The target is profilin from Endopterygota.

Target sequence: MTVFFLLQVSKEELAKLVQGFEKQDILTSSGVTLAGNRYIYLSGTDRVIRAKLGKVGVHCMKTTQAVVVSLYEDPIQPQQAASVVEKLGDYLITCGY

Starting minibinder sequence: MIEIKRLSKIDDKDWIVIQMTTSKGHKISNVILIKNKKNKKTIKPKFKSPPGEVEAYFEYEDGEYDEKEVEKFKKKIAEIFEKVLKEIQ

Structure prediction before any mutation:
């Protein structure tokens, strides 16, 4: 099952997400909006943002030139989603992204 | 199954979007958004999505398009995703 297999993220949504890695107030106040769905901000660092809406969890990781956004549902746990995102992000870093 | 979709420009800079979906039984999907910065020696694929749909595309540096490099990058990303999925299943 894919909760979000056809992602249509707007310029505004992506800009806010990218800014939210450094300015979390943007996301804590308005949530993390992706393709029109507003996810509730759970936690974040300068590299990682986690959010949730209903059964759907969101894990985002920022690299130098990329953002990996993972959408997952039970029985996938937050740690498993983090592992997926980290492995993909690591490869992007080796490619200069 | 991995589908690559492109979005139009999102910020003041071009973005490359890779959407990955899983086979049934994996409750996770991924979107990778890559800033396409000029003059970087990195993966530089370019292709277009069908008309009338939400678009995402790779942009190469000036004038270069290499279908083989695009497919190589897609294949490697899919291999990494599939390997990690086996580890969490």
């Amino acid at each position: 099952m894919t909760v979000f297999f056809l992602l249509q993220v707007s310029k505004e949504e992506l800009a806010k997400l990218v800014q939210g890695f450094e300015k979390q107030d943007i996301l804590t106040s308005s949530g993390v909006t992706l393709a029109g769905n507003r996810y509730i901000y759970l936690s974040g660092t300068d590299r990682v943002i986690r959010a949730k809406l209903g059964k759907v969890g969101v894990h985002c990781m920022k690299t130098t030139q990329a953002v990996v956004v993972s959408l997952y549902e039970d029985p996938i746990q937050p740690q498993q989603a983090a592992s997926v995102v980290e492995k993909l992000g690591d490869y992007l870093i080796t490619c200069g992204y | 199954m991995i589908e690559i979709k492109r979005l139009s420009k999102i910020d003041d800079k071009d973005w490359i979007v890779i959407q990955m979906t899983t086979s049934k039984g994996h409750k996770i999907s991924n979107v990778i958004l890559i800033k396409n910065k000029k003059n970087k020696k990195t993966i530089k694929p370019k292709f277009k999505s069908p008309p009338g749909e939400v678009e995402a595309y790779f942009e190469y540096e000036d004038g270069e398009y290499d279908e083989k490099e695009v497919e190589k990058f897609k294949k490697k990303i899919a291999e990494i995703f599939e390997k990690v999925l086996k580890e969490i299943q």

Structures and outcomes here are computed rather than measured, with binding changes reflecting how a prediction model judged each variant's interface.

The first variant was Q19E/H26P. Q19, on the binder's second strand, hydrogen-bonded to the backbone of target F4, F5 and L7, while loop residue H26 had no steady target contact. The pair was predicted to roughly match the starting design, which was kept. E19 lay against target L6 without those hydrogen bonds, as glutamate lacks glutamine's amide donor. P26 reached target I76, which may have offset the loss.

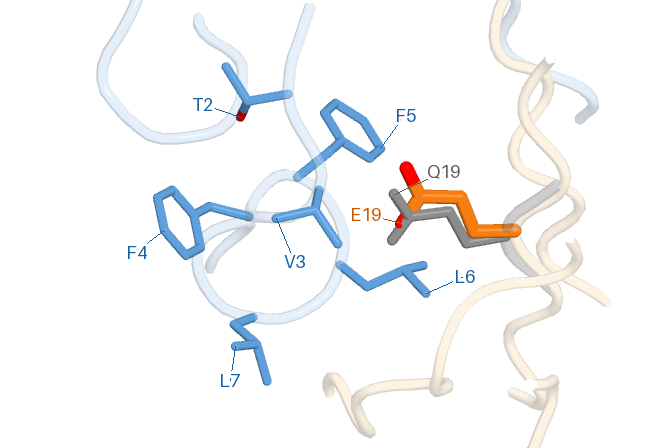
Q19E near target F4, F5, L6 and L7, with the old side chain gray, the new one orange and target residues blue. Here and below, any dashes link polar atoms that lie close in one sampled model; the discussion ignores those that don't recur across predictions.

F73L changed a residue on the binder's first helix that rested against target Y91 and L92. The predicted outcome was a gain of affinity, and this became the best design so far. L73 only grazed target Y91, L92 and Y97, and binder Q19 lost its bond to target F4. These contacts do not explain the gain, though the smaller hydrophobic side chain may have fitted more easily.

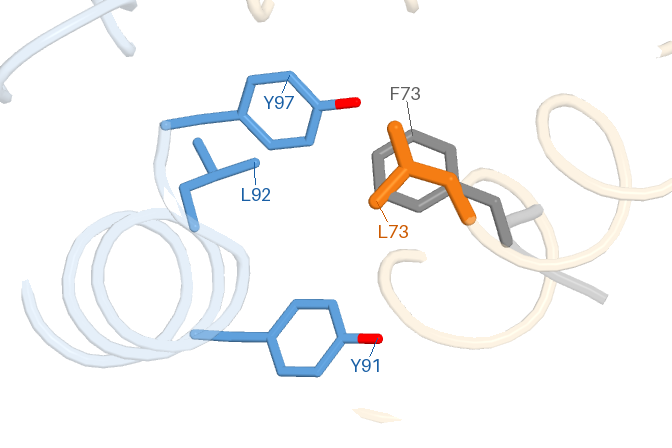
F73L beside target Y91, L92 and Y97.

I80P/I88M altered the same helix, where I80 lay against target K87, L88 and Y91, and I88 touched and hydrogen-bonded to target Q80. The replacements greatly destabilized the modelled complex. The binder could no longer be placed reliably. Proline lacks a backbone NH and tends to break helices, making I80P the likelier cause, although it was not tested alone.

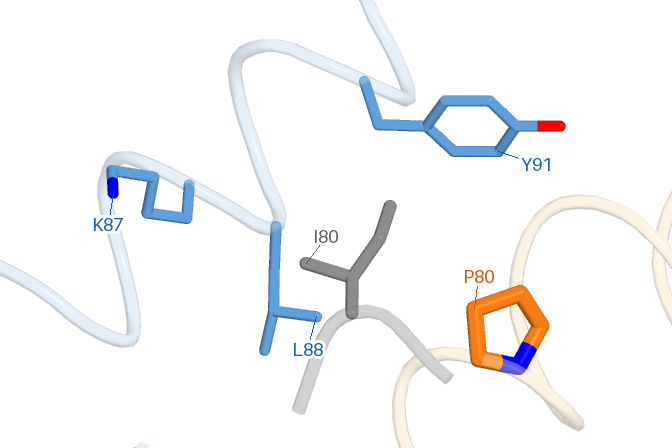
I80P, laid onto the earlier design's pose, with target K87, L88 and Y91.

K13N/T21S combined a loop position that had no lasting target contact with a second-strand threonine that brushed target F4 and F5. The prediction came out better, and both replacements were carried forward. N13 stayed clear of the target, and S21 skimmed target F5. Contacts shifted elsewhere: binder L7, I10 and W15 gained target K11, A15 and A66, respectively, while some others disappeared. A subtle resettling may have helped, but neither replacement can take the credit alone.

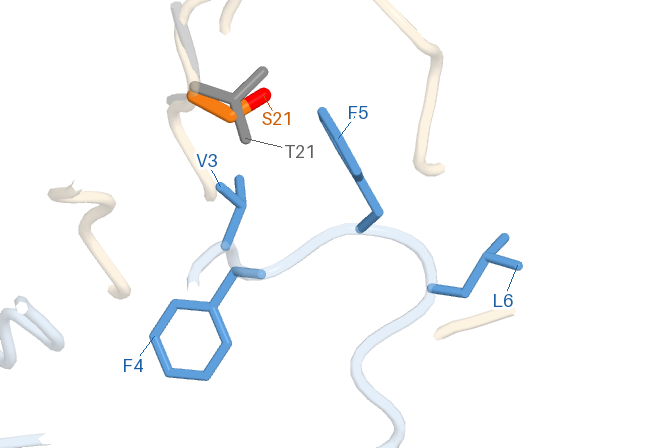
T21S near target V3, F4, F5 and L6.

In Q19R/K27D, the old glutamine lightly touched target F4 and L7, while loop residue K27 shared a backbone hydrogen bond with target E73 and lay along E73, D74 and P75. Predicted binding was sharply diminished. R19 bonded to the backbone of target L6. D27 kept its backbone bond but set a negative charge beside target E73, so repulsion from this acidic loop plausibly contributed.

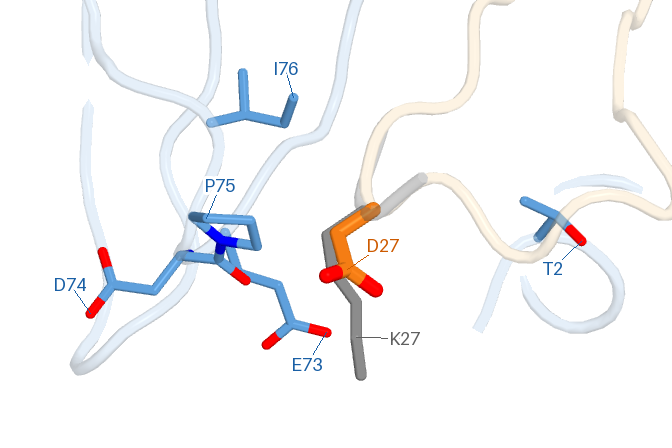
K27D beside target E73, D74, P75 and I76.

L73Q replaced the helix leucine, which by now nestled against target Y91, C95 and Y97. It was predicted to fall far short of the best design so far. No dependable binding arrangement emerged. Glutamine is close to leucine in size, suggesting that its polar amide was poorly suited to this aromatic and sulfur-containing patch.

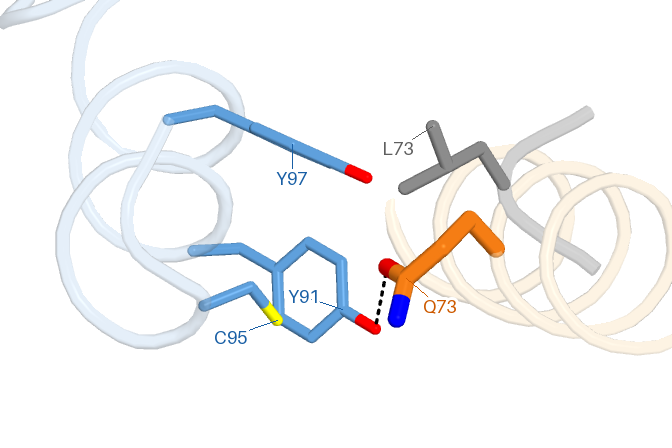
L73Q with target Y91, C95 and Y97.

One helical turn away, E69Y replaced a glutamate that touched and hydrogen-bonded to target Y97. A large loss of affinity was predicted. Y69 still touched target Y97 but made no hydrogen bond, and binder L73 lost contact with target C95 and Y97. The glutamate may have held this part of the helix in position for the leucine to pack.

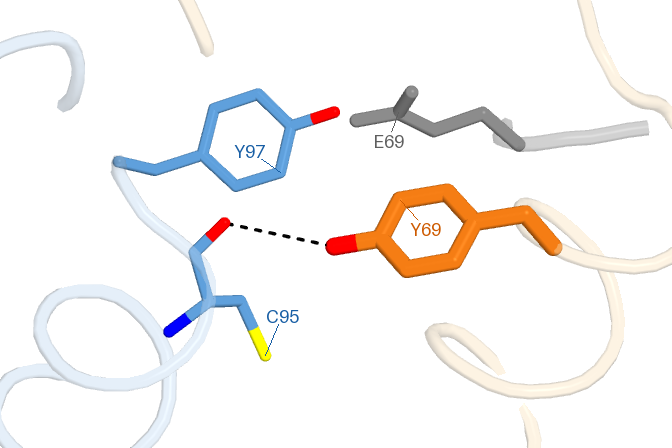
E69Y beside target C95 and Y97.

L33E/P50M involved the binder's third strand, where L33 touched target L14 and paired its backbone with target V67; loop residue P50 had no regular partner on the target. The computed complex was strongly destabilized. Its geometry was too uncertain to assign contacts. Placing a carboxylate against a hydrophobic surface was probably costly, though an effect of losing the proline cannot be excluded.

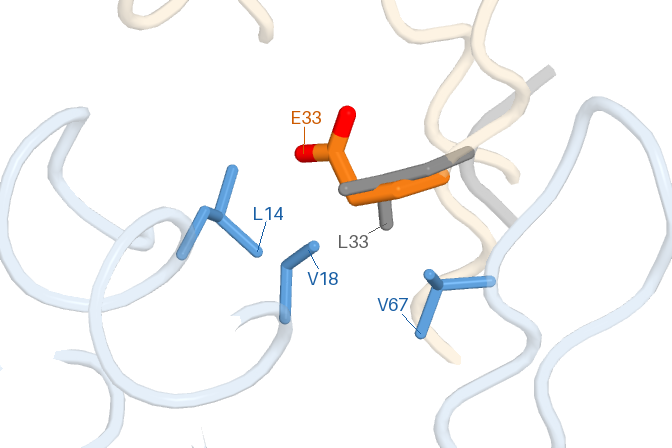
L33E with target L14, V18 and V67.

L33M/L73K changed both the strand leucine facing target L14 and the helix leucine facing target Y91, C95 and Y97. The prediction was far worse. The binder found no well-defined position. Methionine preserves hydrophobic character whereas lysine introduces charge, so L73K is the stronger suspect, in line with L73Q, but methionine's own effect remained unknown.

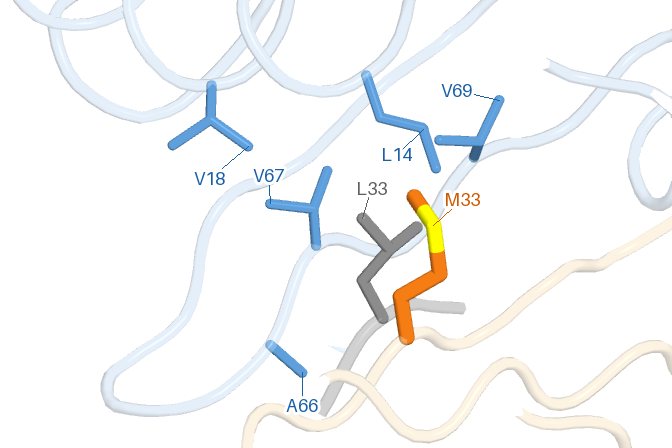
L33M near target L14, V18, V67 and V69.

K27M/I34V replaced the loop lysine lying along target E73, D74 and P75, and a third-strand isoleucine touching target L92 and Y97. Modelled binding was greatly diminished. The binder shifted: M27 contacted target Y72, I76, A81 and V84, while binder H26 and V34 made backbone bonds to target E73 and Q65. Those bonds had belonged to binder positions 27 and 35, suggesting that the strand had slipped by one residue. Either replacement could have encouraged this.

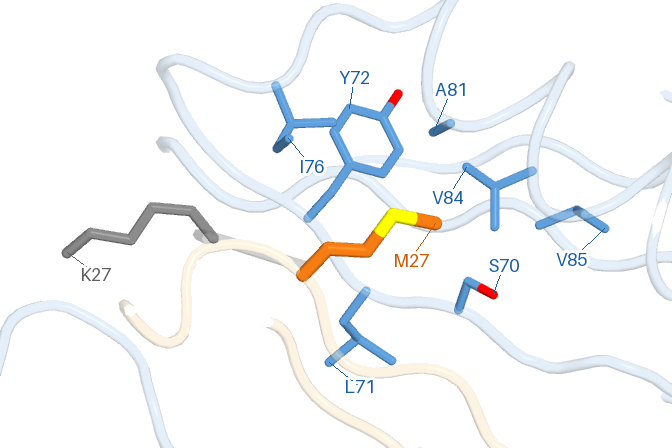
K27M among target Y72, I76, A81 and V84.

N30V changed a third-strand asparagine that hydrogen-bonded to target S70 and touched target L88. In the prediction, it underperformed the best design so far. V30 retained the L88 contact, but its side chain could not hydrogen-bond. Leaving the target's serine without that partner probably outweighed any benefit of added hydrophobicity.

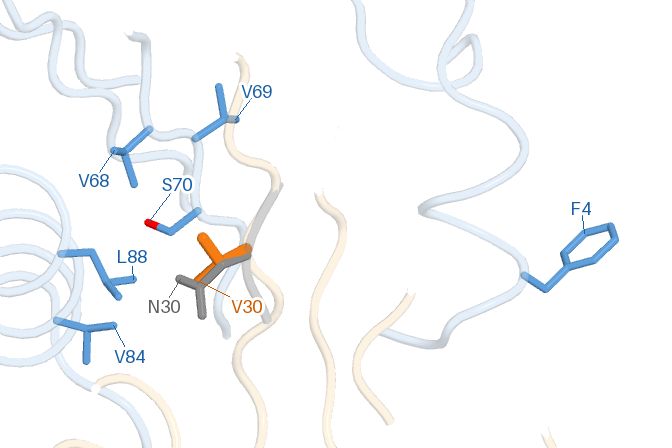
N30V near target V68, S70, V84 and L88.

F47L altered a binder loop residue with no persistent target contact. Essentially no change in affinity was predicted, and the replacement was not kept. L47 also stayed off the interface, which probably explains the tolerance. Binder L7 lost its contact with target K11 at little apparent cost.

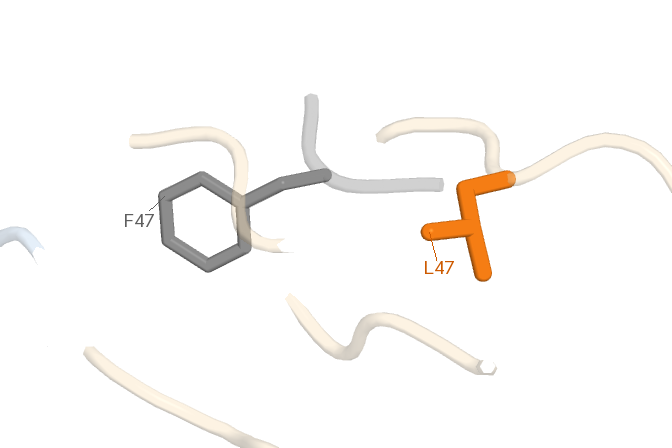
F47L, with the old binder laid onto the new pose and no target residue close enough to draw.

In I10V/E69K, the original loop isoleucine touched target A15 and V18, and the helix glutamate bonded to target Y97. The pair was predicted to destabilize the complex severely. V10 touched target K11 instead, and K69 made no stable contact. Losing the tyrosine bond fits the E69Y result, although the shorter side chain at position 10 may also have mattered.

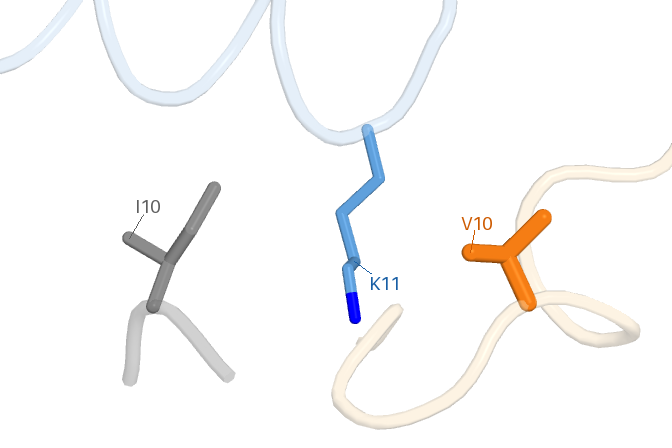
I10V near target K11, with the old binder laid onto the new pose.

L33Q changed only the strand leucine that rested on target L14 and paired with target V67. The computed result was much worse. Q33 kept the backbone bond but lost the L14 contact, and the binder moved on the target. Backbone pairing alone was apparently insufficient here without a nonpolar side chain to meet the target's helix.

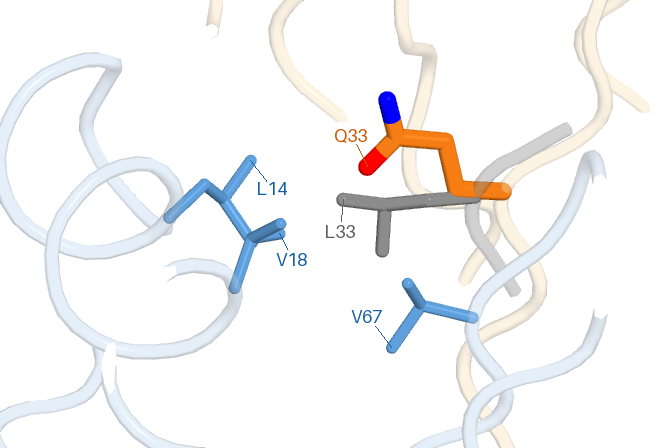
L33Q with target L14, V18 and V67.

P50Q/E69D replaced the loop proline, which had no steady interface role, and the glutamate bonded to target Y97. Expected binding dropped steeply. Neither new residue held a target contact, and binder K37 lost its bond to the backbone of target G96. Aspartate keeps the charge but is one methylene shorter, so reach may matter at position 69, with the caveat that P50Q came along.

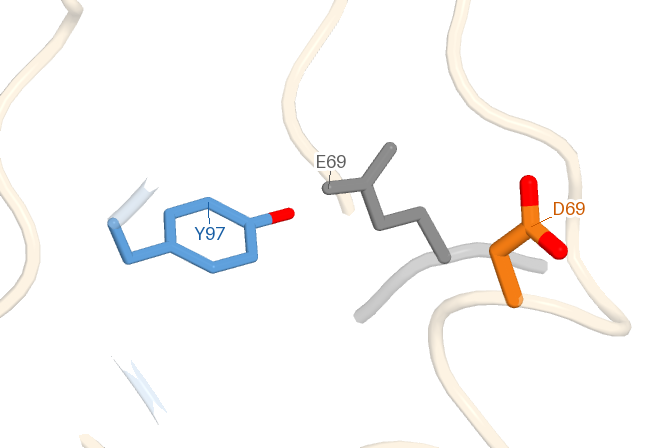
E69D near target Y97.

I10L/K35Y changed the loop isoleucine against target A15 and V18, and a third-strand lysine that touched target Q65 and paired with its backbone. The variant was predicted to trail the best design so far by a wide margin. Y35 preserved both Q65 interactions, but L10 moved to target L14, the binder shifted, and its I34 left target L92. Altered side-chain shapes may have disturbed the fit, though the two effects cannot be separated.

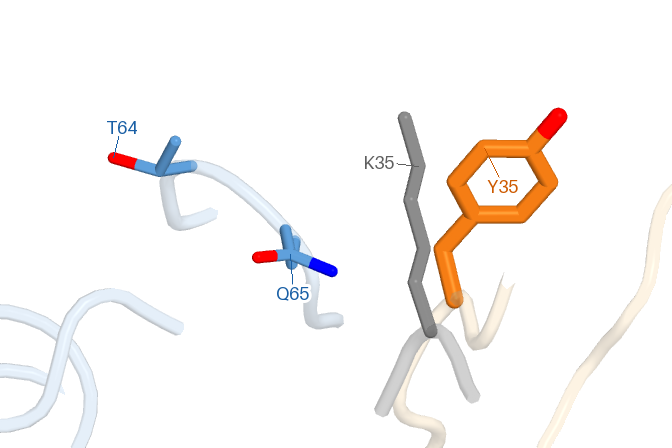
K35Y beside target T64 and Q65.

K9Y/I77L paired a loop lysine lacking any consistent target contact with a helix isoleucine that touched target Y91. Affinity was predicted to rise, and both replacements joined the best design so far. Y9 just brushed target K11, while L77 reached target L88 and L92 as well as Y91. Binder S21 also gained a bond to the backbone of target F4. Leucine's different branching may have suited the target helix, although no variant isolated it.

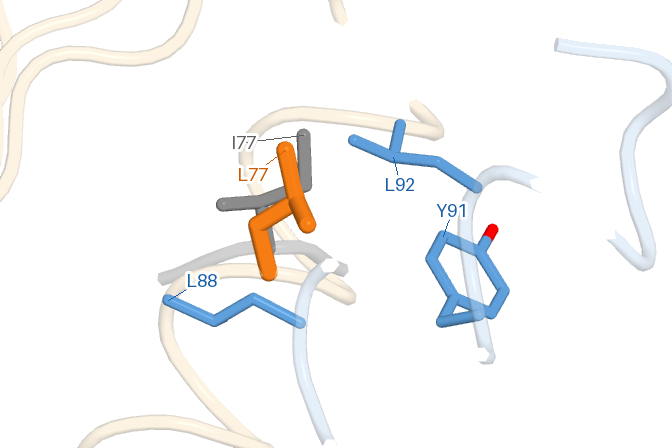
I77L against target L88, Y91 and L92.

V31A/L73R replaced a third-strand valine whose backbone paired with target V69, and the leucine against target Y91, C95 and Y97. The modelled complex was heavily destabilized. No trustworthy placement was found. Arginine probably suited that patch as poorly as glutamine and lysine appeared to, and alanine's weaker preference for strands may have added to the cost.

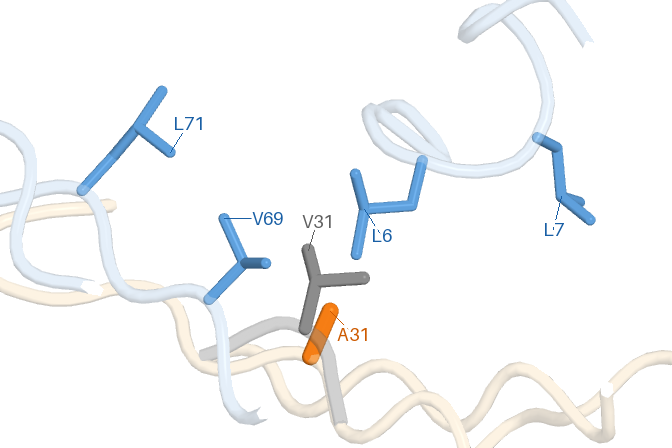
V31A near target L6, L7, V69 and L71.

The best design overall carried K9Y/K13N/T21S/F73L/I77L. It was predicted to bind far better than the starting design, with a confidently modelled interface.

Final sequence: MIEIKRLSYIDDNDWIVIQMSTSKGHKISNVILIKNKKNKKTIKPKFKSPPGEVEAYFEYEDGEYDEKEVEKLKKKLAEIFEKVLKEIQ

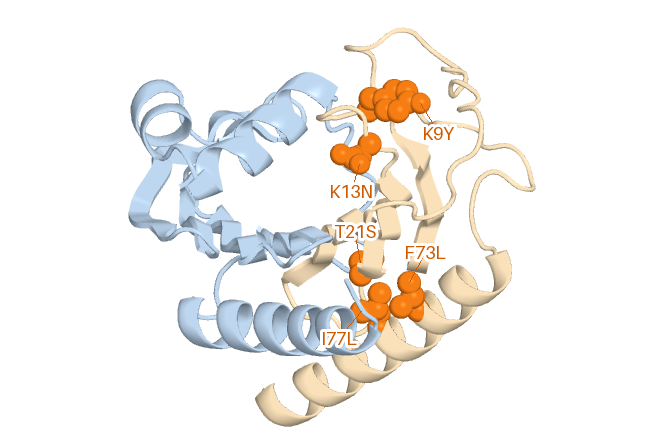
The final complex, with the target pale blue, the binder pale orange and side chains that differ from the start as orange spheres.

Against this profilin, the predictions favor a binder whose residues 27 to 35 pair through their backbone with target E73, L71, V69, V67 and Q65. Along that stretch, they favor a hydrogen-bonding N30 for target S70 and a nonpolar L33 for target L14. The best design also retained hydrophobic I28, I32 and I34, and K27 beside the target's acidic loop.

On the binder's helix, the predictions favor hydrophobic side chains facing target L88, Y91, L92 and C95: leucine over phenylalanine at 73, isoleucine retained at 80, and probably leucine at 77. At 69 they favor glutamate, which can reach and hydrogen-bond to target Y97.

The predictions argue against polar or charged residues at binder positions 33 and 73, and against giving up the hydrogen bonds at 30 and 69. On the less direct evidence of paired replacements, they also discourage proline within the helix, an acid at 27, and assuming that conservative changes at 10 or 34 are harmless.